A three-helix minibinder for the Peptidase M60 domain-containing protein of Allacma fusca

A tryptophan sits at one end of this target's binding site, with tyrosines, phenylalanines and a histidine nearby. It offers a broad aromatic surface in a site otherwise edged by many charged side chains. The target is the Peptidase M60 domain-containing protein from the springtail Allacma fusca, possibly a single domain of it, and the binder is a 70-residue minibinder. Every structure and binding effect described here was computed; nothing was measured.

Target sequence: MTPESYKVAVSEYISTGLDFNYWKSEPFLALMTYVQLQRAYGRTAFKQVFAKYRALPEEERPRNDQQKIDMWMTMFSRTVGEDLSSFLISWGHPVTDEARNSISDLPGSGLSMSDLLNH

Starting binder sequence: MITIKEFLDIAAEAFFYDNGSPDLDDEEEKEEIKKSLKKFVEKILKAVDADEDEDVDEVLRRADEKEENE

Structure prediction before any mutation:
Amino acid sequence: MTPESYKVAVSEYISTGLDFNYWKSEPFLALMTYVQLQRAYGRTAFKQVFAKYRALPEEERPRNDQQKIDMWMTMFSRTVGEDLSSFLISWGHPVTDEARNSISDLPGSGLSMSDLLNH
Amino acid sequence: MITIKEFLDIAAEAFFYDNGSPDLDDEEEKEEIKKSLKKFVEKILKAVDADEDEDVDEVLRRADEKEENE
């Protein structure tokens, strides 16, 4: 079944054990991850993050998948002033401890994937 | 308030930076991602008789209610 309900899609994802390859293959999961960010911070936050990516000097650009994953977390976190590592981990993003520590001075966001199921 | 159309643009670029190719200049991949997301969202829009100019949260709420209520 191709669900039209995000609750069904998220429940299926949980059943995979939060397999990040599954997240990458299912557009609805990415859409809902970004819906939660949009609800919390607005479209302006995304536009600011995108501007930072477009301004990256060549030597600072991510070189592999792990660096992309880590940079998305740190860039968004610094842009909104809240540590989003727990939120992205709740969505199965395999961020490194090094990346989390680099923004640990920020207050935690309180967001979680589970907010979609409990509220 | 953000429309489905506006949100699809944002989500595609977000996914590209979050999980796409490390080549940040790969505009073709950005467009491929947008087409894939749009194709999926069109299924949801049809299910609730909505269009891309409607609010994302309202469309998602209707889709969730429809599946619960059958």

The tryptophan is target Trp72. In the starting design, the binder's helix 1 ran past it and along target Tyr34, Phe46 and Phe50. Helix 2 faced target Pro27, Phe28 and Leu31, and helix 3 lay near the target's first residues, Glu4 to Lys7. The loop after helix 1 approached target Arg61 and Lys68. This starting design was the first working design, and each variant was compared with the working design of its moment.

1. The first variant carried two substitutions in helix 1, F16V and D18H. Phe16 met the target only through its backbone, hydrogen-bonded to target Lys68, while Asp18 hydrogen-bonded to target Tyr34 and His93 and lay against Trp72. Predicted affinity was lower, and the working design stayed as it was. Val16 had no steady contact, and His18 kept Tyr34 and Trp72, added Trp23 and lost His93. The lost polar contacts may have mattered, but the two substitutions cannot be separated.

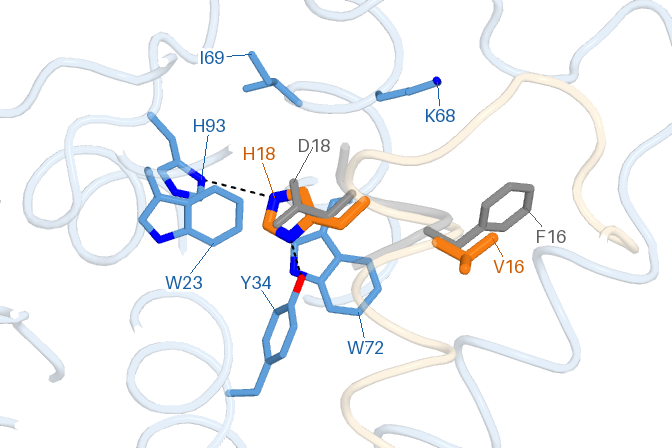
Substitutions F16V and D18H near target residues Trp23, Tyr34, Lys68 and Trp72, with old side chains in gray, new ones in orange and the target in blue. Dashes in these pictures mark polar contacts in a single prediction; the text follows the consensus of the predictions, so the two can differ.

2. L37E changed the middle of the binder's helix 2, where Leu37 rested against target Pro27 and Leu31. Predicted binding was greatly reduced, so Leu37 was kept. Glu37 made no steady contact with the target. The likely reason is that a charged side chain is poorly suited to a greasy patch formed by a proline and a leucine.

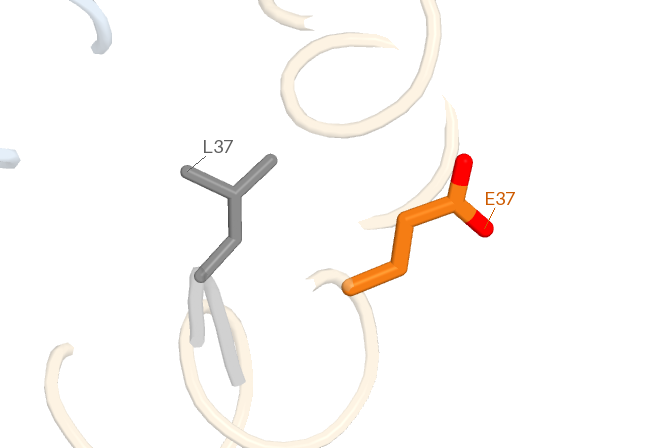
Substitution L37E, with the old binder laid onto the new pose and no target residue close enough to be drawn.

3. F40R fell one turn further along helix 2. Phe40 had lain against target Pro27, Phe28 and Leu31. The variant outperformed the working design in silico and replaced it. Arg40 still touched Pro27 and Phe28, reached Thr2, hydrogen-bonded to the backbone of Pro3 and formed a salt bridge with target Glu26. The gain probably came from pairing opposite charges while keeping part of the nonpolar contact.

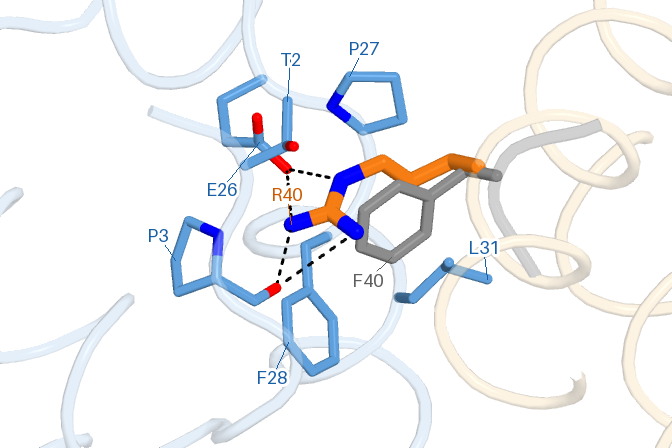
Substitution F40R beside target residues Thr2, Pro3, Glu26, Pro27, Phe28 and Leu31.

4. Two helix 2 substitutions came together, L37F and K43H. Leu37 touched target Pro27 and Leu31, and Lys43 touched Thr2. Predicted affinity was far lower, and neither substitution was carried forward. Phe37 kept both of its predecessor's contacts, but His43 had no steady one, and nearby Arg40 lost its contacts with Thr2, Phe28 and the Pro3 backbone. The bulkier Phe37 may have disturbed the helix's fit, though K43H could equally be involved.

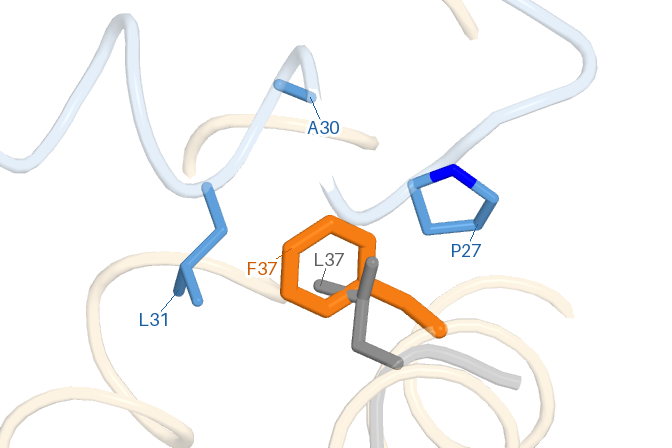
Substitution L37F beside target residues Pro27, Ala30 and Leu31.

5. E13L in helix 1 was paired with A63D in helix 3. Glu13 lay on target Phe50 and formed a salt bridge with Arg54, while the small Ala63 rested against Glu4. The pair was expected to reduce affinity severely, and the working design was retained. The model did not place this variant reliably, so its contacts cannot be read. Asp63 would bring a negative charge towards Glu4, which is one possible cause, but E13L cannot be excluded.

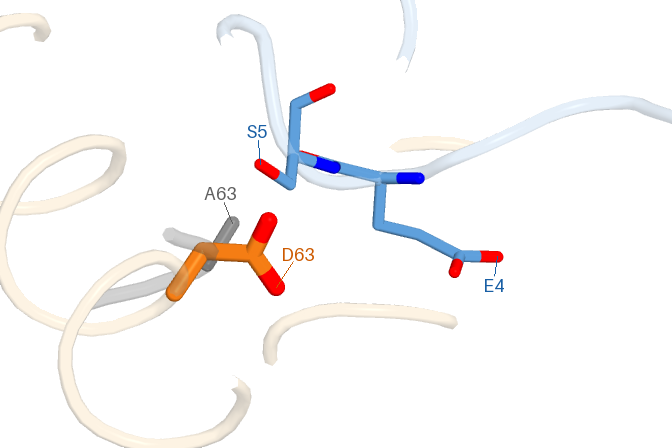
Substitution A63D near target residues Glu4 and Ser5, with the variant laid onto the earlier design's pose.

6. F7A and F16W both altered helix 1. Phe7 lay across target Leu31, Tyr34, Val35 and Gln38, whereas Phe16 contributed its backbone hydrogen bond to Lys68. The variant underperformed in silico by a wide margin and was set aside. Ala7 retained only a slight contact with Leu31, while Trp16 kept the backbone bond. Loss of a large nonpolar surface at position 7 is the likelier explanation, although F16W was not tested separately.

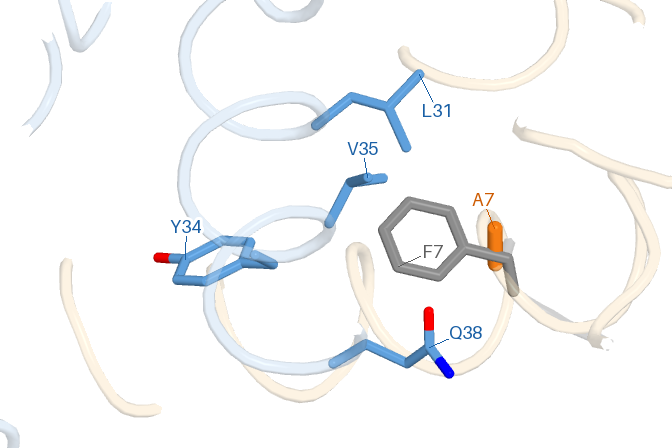
Substitution F7A beside target residues Leu31, Tyr34, Val35 and Gln38.

7. A63H stood alone, replacing the alanine that touched target Glu4 from helix 3. Predicted binding was reduced, and Ala63 stayed. His63 touched Pro3 and hydrogen-bonded to its backbone, but Arg40 lost its own bond there and its contact with Thr2, and Ile44 lost Glu4. The larger side chain probably crowded out contacts made by its neighbors.

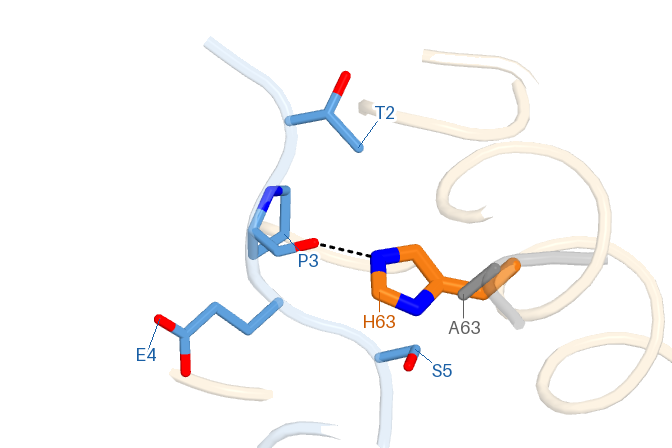
Substitution A63H near target residues Thr2, Pro3, Glu4 and Ser5.

8. D25Q, in the loop after helix 1, was combined with A63T. Asp25 formed a salt bridge with target Arg61, and Ala63 touched Glu4. Predicted affinity was lower, leaving the working design in place. Gln25 had only a marginal contact with Arg61, and Thr63 only faint ones with Glu4, Ser5 and Tyr6. Asp64 also lost its hydrogen bond to Ser5. Losing the negative charge opposite Arg61 may have contributed, but so may A63T.

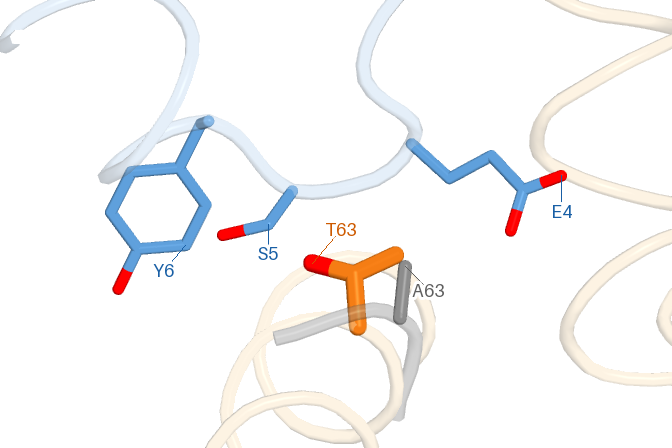
Substitution A63T near target residues Glu4, Ser5 and Tyr6.

9. D25E tested the same loop position alone, lengthening the side chain that paired with target Arg61. Predicted binding was essentially unchanged, and Asp25 was kept. Glu25 formed the same salt bridge, which fits the result: both residues carry the negative charge that suits an arginine.

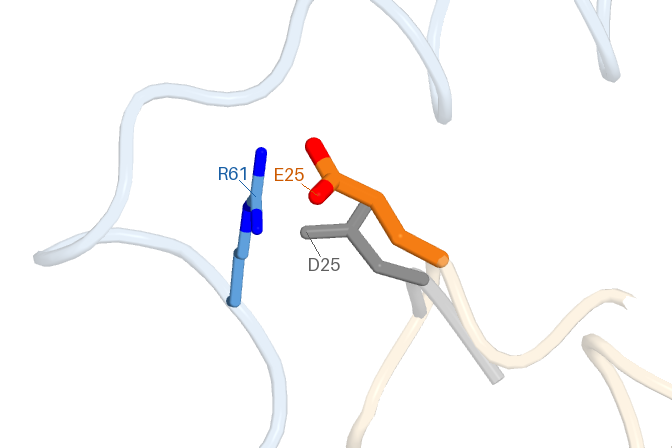
Substitution D25E facing target residue Arg61.

10. S36T added a methyl group near the start of helix 2, where Ser36 only grazed target Pro27. The variant was predicted to bind about as well as the working design, which was not altered. Thr36 grazed Pro27 in the same way. A small change at so slight a contact would be expected to matter little.

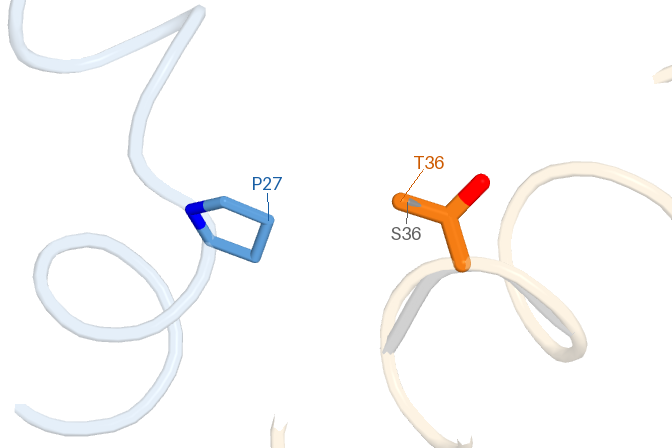
Substitution S36T near target residue Pro27.

11. A14L in helix 1 was joined by E67A in helix 3. Ala14 nestled among target Tyr34, Phe46, Phe50 and Trp72; Glu67 touched Ser5 but also lay near Glu4, which has the same charge. The pair was expected to reduce affinity sharply, and both original residues stayed. No reliable placement emerged, so there are no new contacts to interpret. Leucine may have been too bulky among those aromatic rings, though E67A prevents a firm assignment.

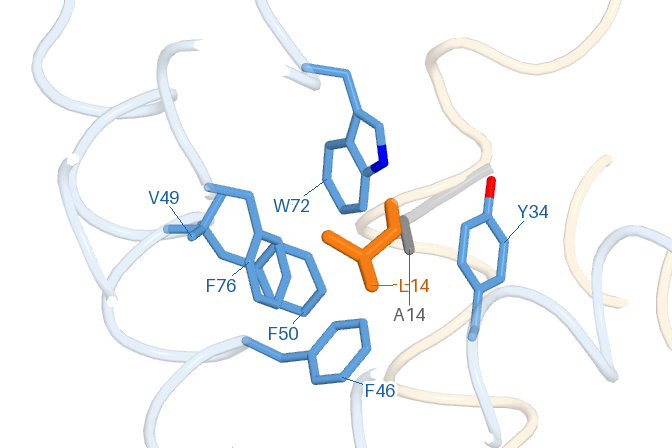
Substitution A14L among target residues Tyr34, Phe46, Phe50 and Trp72, with the variant laid onto the earlier design's pose.

12. F15H and D18E were neighbors in helix 1. Phe15 touched target Trp23, Ala30 and Tyr34; Asp18 hydrogen-bonded to Tyr34 and His93 and lay against Trp72. Predicted affinity was higher, and both substitutions entered the working design. His15 and Glu18 reproduced all of those contacts. Elsewhere, Glu68 gained a salt bridge with Lys7, while Asn19 and Leu24 each lost a contact. These contacts do not clearly explain the gain, nor show which substitution produced it.

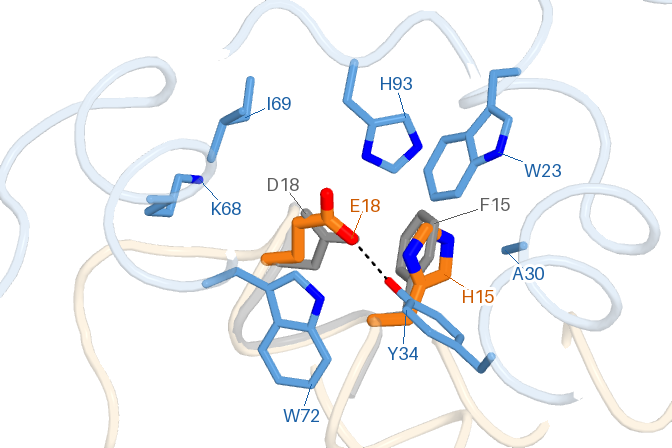
Substitutions F15H and D18E near target residues Trp23, Ala30, Tyr34, Trp72 and His93.

13. A63H was tried again, now in the updated working design, where Ala63 still touched target Glu4. Predicted binding was again reduced, and the alanine remained. His63 touched Ser5 this time, while Arg40 lost Thr2, and both Ile44 and Ala47 lost Glu4. As before, the extra bulk probably displaced neighboring contacts.

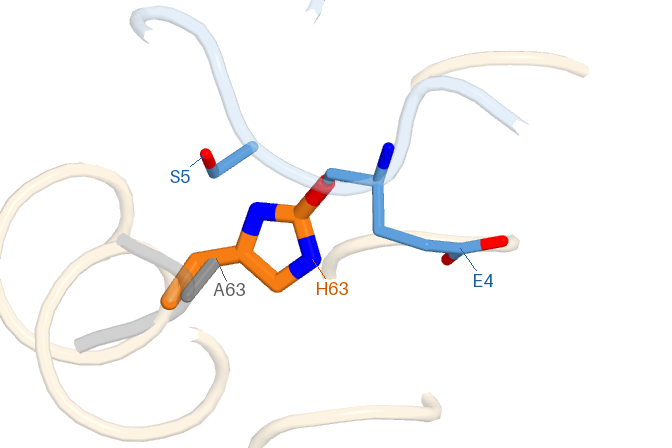
Substitution A63H in the updated working design, near target residues Glu4 and Ser5.

14. G20D and D25F both fell in the loop after helix 1. Gly20 gave a backbone hydrogen bond to target Lys68, and Asp25 formed its salt bridge with Arg61. The double variant underperformed in silico and was not adopted. Asp20 kept only a faint contact with Lys68, and Phe25 lay against Arg61 without a charge to pair with it. His15 also lost Trp23 and Ala30. The missing charge at position 25 is a plausible cause, but G20D may share the blame.

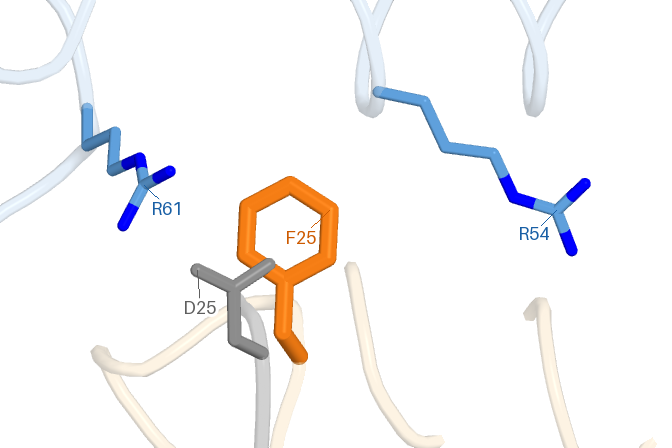
Substitution D25F near target residues Arg54 and Arg61.

15. E18D restored the shorter acid in helix 1, and R40Q changed helix 2. Glu18 hydrogen-bonded to target Tyr34 and His93 and touched Trp72; Arg40 had its salt bridge with Glu26, its bond to the Pro3 backbone and contacts with Thr2, Pro27 and Phe28. Predicted affinity was lower, so Glu18 and Arg40 stayed. Asp18 kept its predecessor's contacts. Gln40 kept the Pro3 bond and Phe28, but lost the salt bridge, which an uncharged side chain cannot make. That loss is the likelier cause, without being isolated.

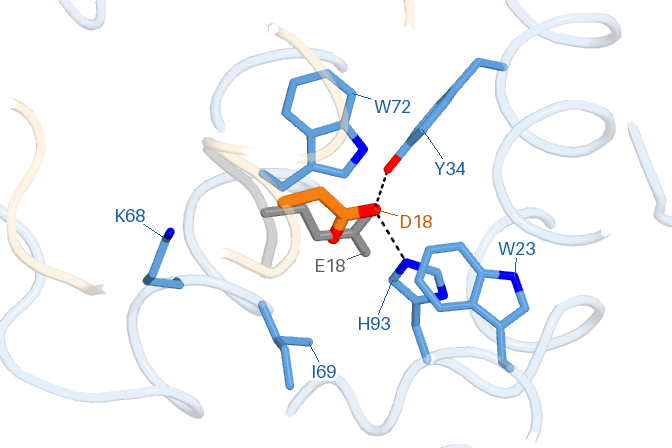
Substitution E18D near target residues Trp23, Tyr34, Trp72 and His93.

16. E13S shortened a helix 1 side chain that touched target Phe50 and formed a salt bridge with Arg54. Predicted binding was about the same, and Glu13 was retained. Ser13 still touched Phe50 but had no salt bridge. In this model, then, the charge pair with Arg54 seems to have added little.

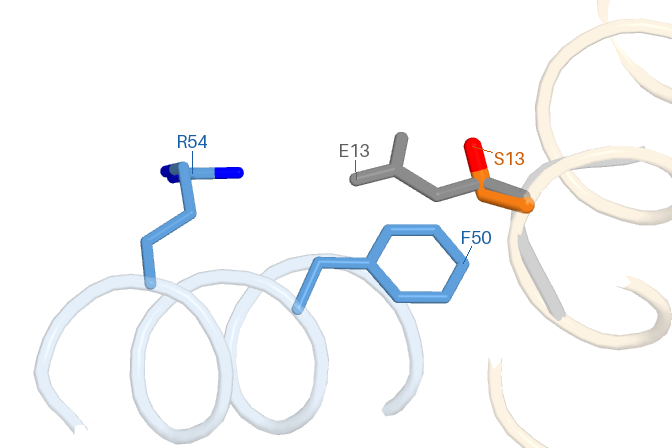
Substitution E13S near target residues Phe50 and Arg54.

17. L37M and R40F came together in helix 2. Leu37 touched target Pro27 and Leu31, and Arg40 held its salt bridge with Glu26 and its bond to the Pro3 backbone. The variant was expected to bind less well, and the working design was unchanged. Met37 kept only Leu31. Phe40 touched Thr2, Pro27 and Phe28 but made neither polar contact. Losing the positive charge opposite Glu26 probably hurt, with an unknown share due to L37M.

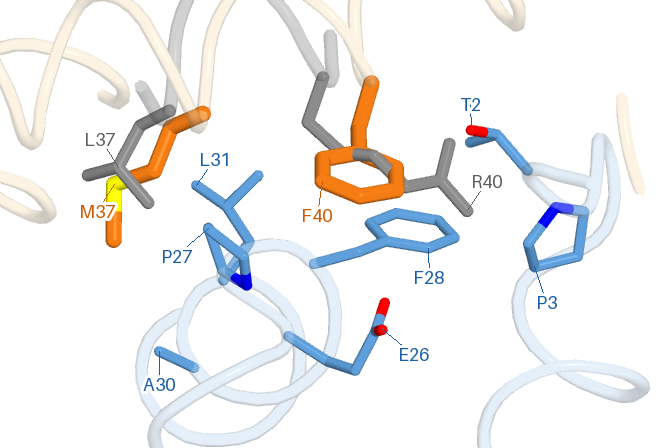
Substitutions L37M and R40F near target residues Thr2, Glu26, Pro27, Phe28 and Leu31.

18. M1N at the binder's first residue accompanied D64E in helix 3. Met1 bonded to target Arg43 through its backbone. Asp64 hydrogen-bonded to Ser5, formed a salt bridge with Lys7 and touched Ser5, Tyr6 and Lys7. Predicted affinity was higher, and both substitutions were adopted. Asn1 kept the backbone bond. Glu64 kept the Ser5 bond and added bonds to the backbones of Tyr6 and Lys7, though the salt bridge was no longer seen. The longer acid may have helped by reaching more polar partners, but M1N was not separated from it.

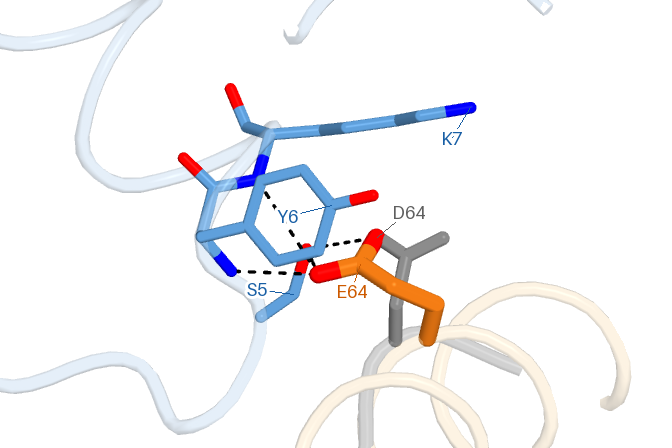
Substitution D64E near target residues Ser5, Tyr6 and Lys7.

The working design after these two substitutions was the best overall, with predicted affinity far higher than the starting design's. It carried M1N, F15H, D18E, F40R and D64E.

Final binder sequence: NITIKEFLDIAAEAHFYENGSPDLDDEEEKEEIKKSLKKRVEKILKAVDADEDEDVDEVLRRAEEKEENE

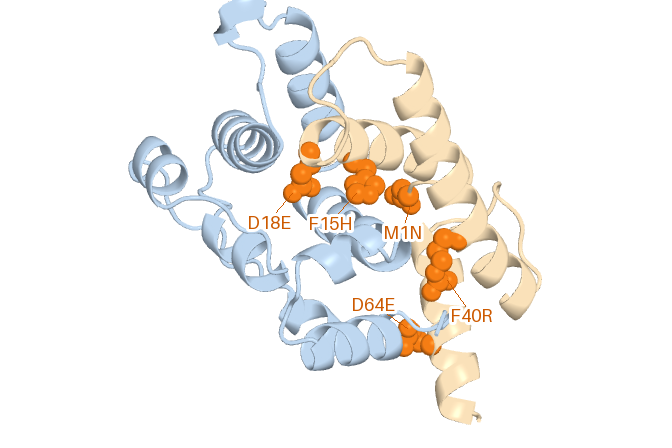
The complete final complex, with the target in pale blue, the binder in pale orange and the side chains that differ from the start as orange spheres.

What the predictions favor is a binder that matches nonpolar surface with nonpolar side chains and meets charged edges with opposite charges. On helix 2, position 37 favored leucine against target Pro27 and Leu31: glutamate alone was strongly unfavorable, while phenylalanine and methionine appeared only in weaker pairs. Position 40 favored arginine, which could reach target Glu26 and the Pro3 backbone. The gain from F40R stood alone; the losses with glutamine and phenylalanine came in pairs.

On helix 1, a large nonpolar residue at position 7 and a small one at position 14 appear to suit the target's Leu31 and aromatic cluster, though neither was tested alone. An acid at position 18 kept the bonds to Tyr34 and His93, and histidine was accepted at position 15 alongside D18E. Position 13 tolerated the loss of its charge to serine.

In the loop, either acid at position 25 suited target Arg61, while uncharged replacements appeared only in weaker pairs. On helix 3, position 63 favored alanine: histidine lowered predicted affinity both times it was tried alone. Glutamate at position 64 is promising for Ser5 to Lys7, with the doubt left by M1N. The predictions advise against placing a charge opposite Pro27 and Leu31, adding bulk at position 63, or giving up the positive charge near Glu26.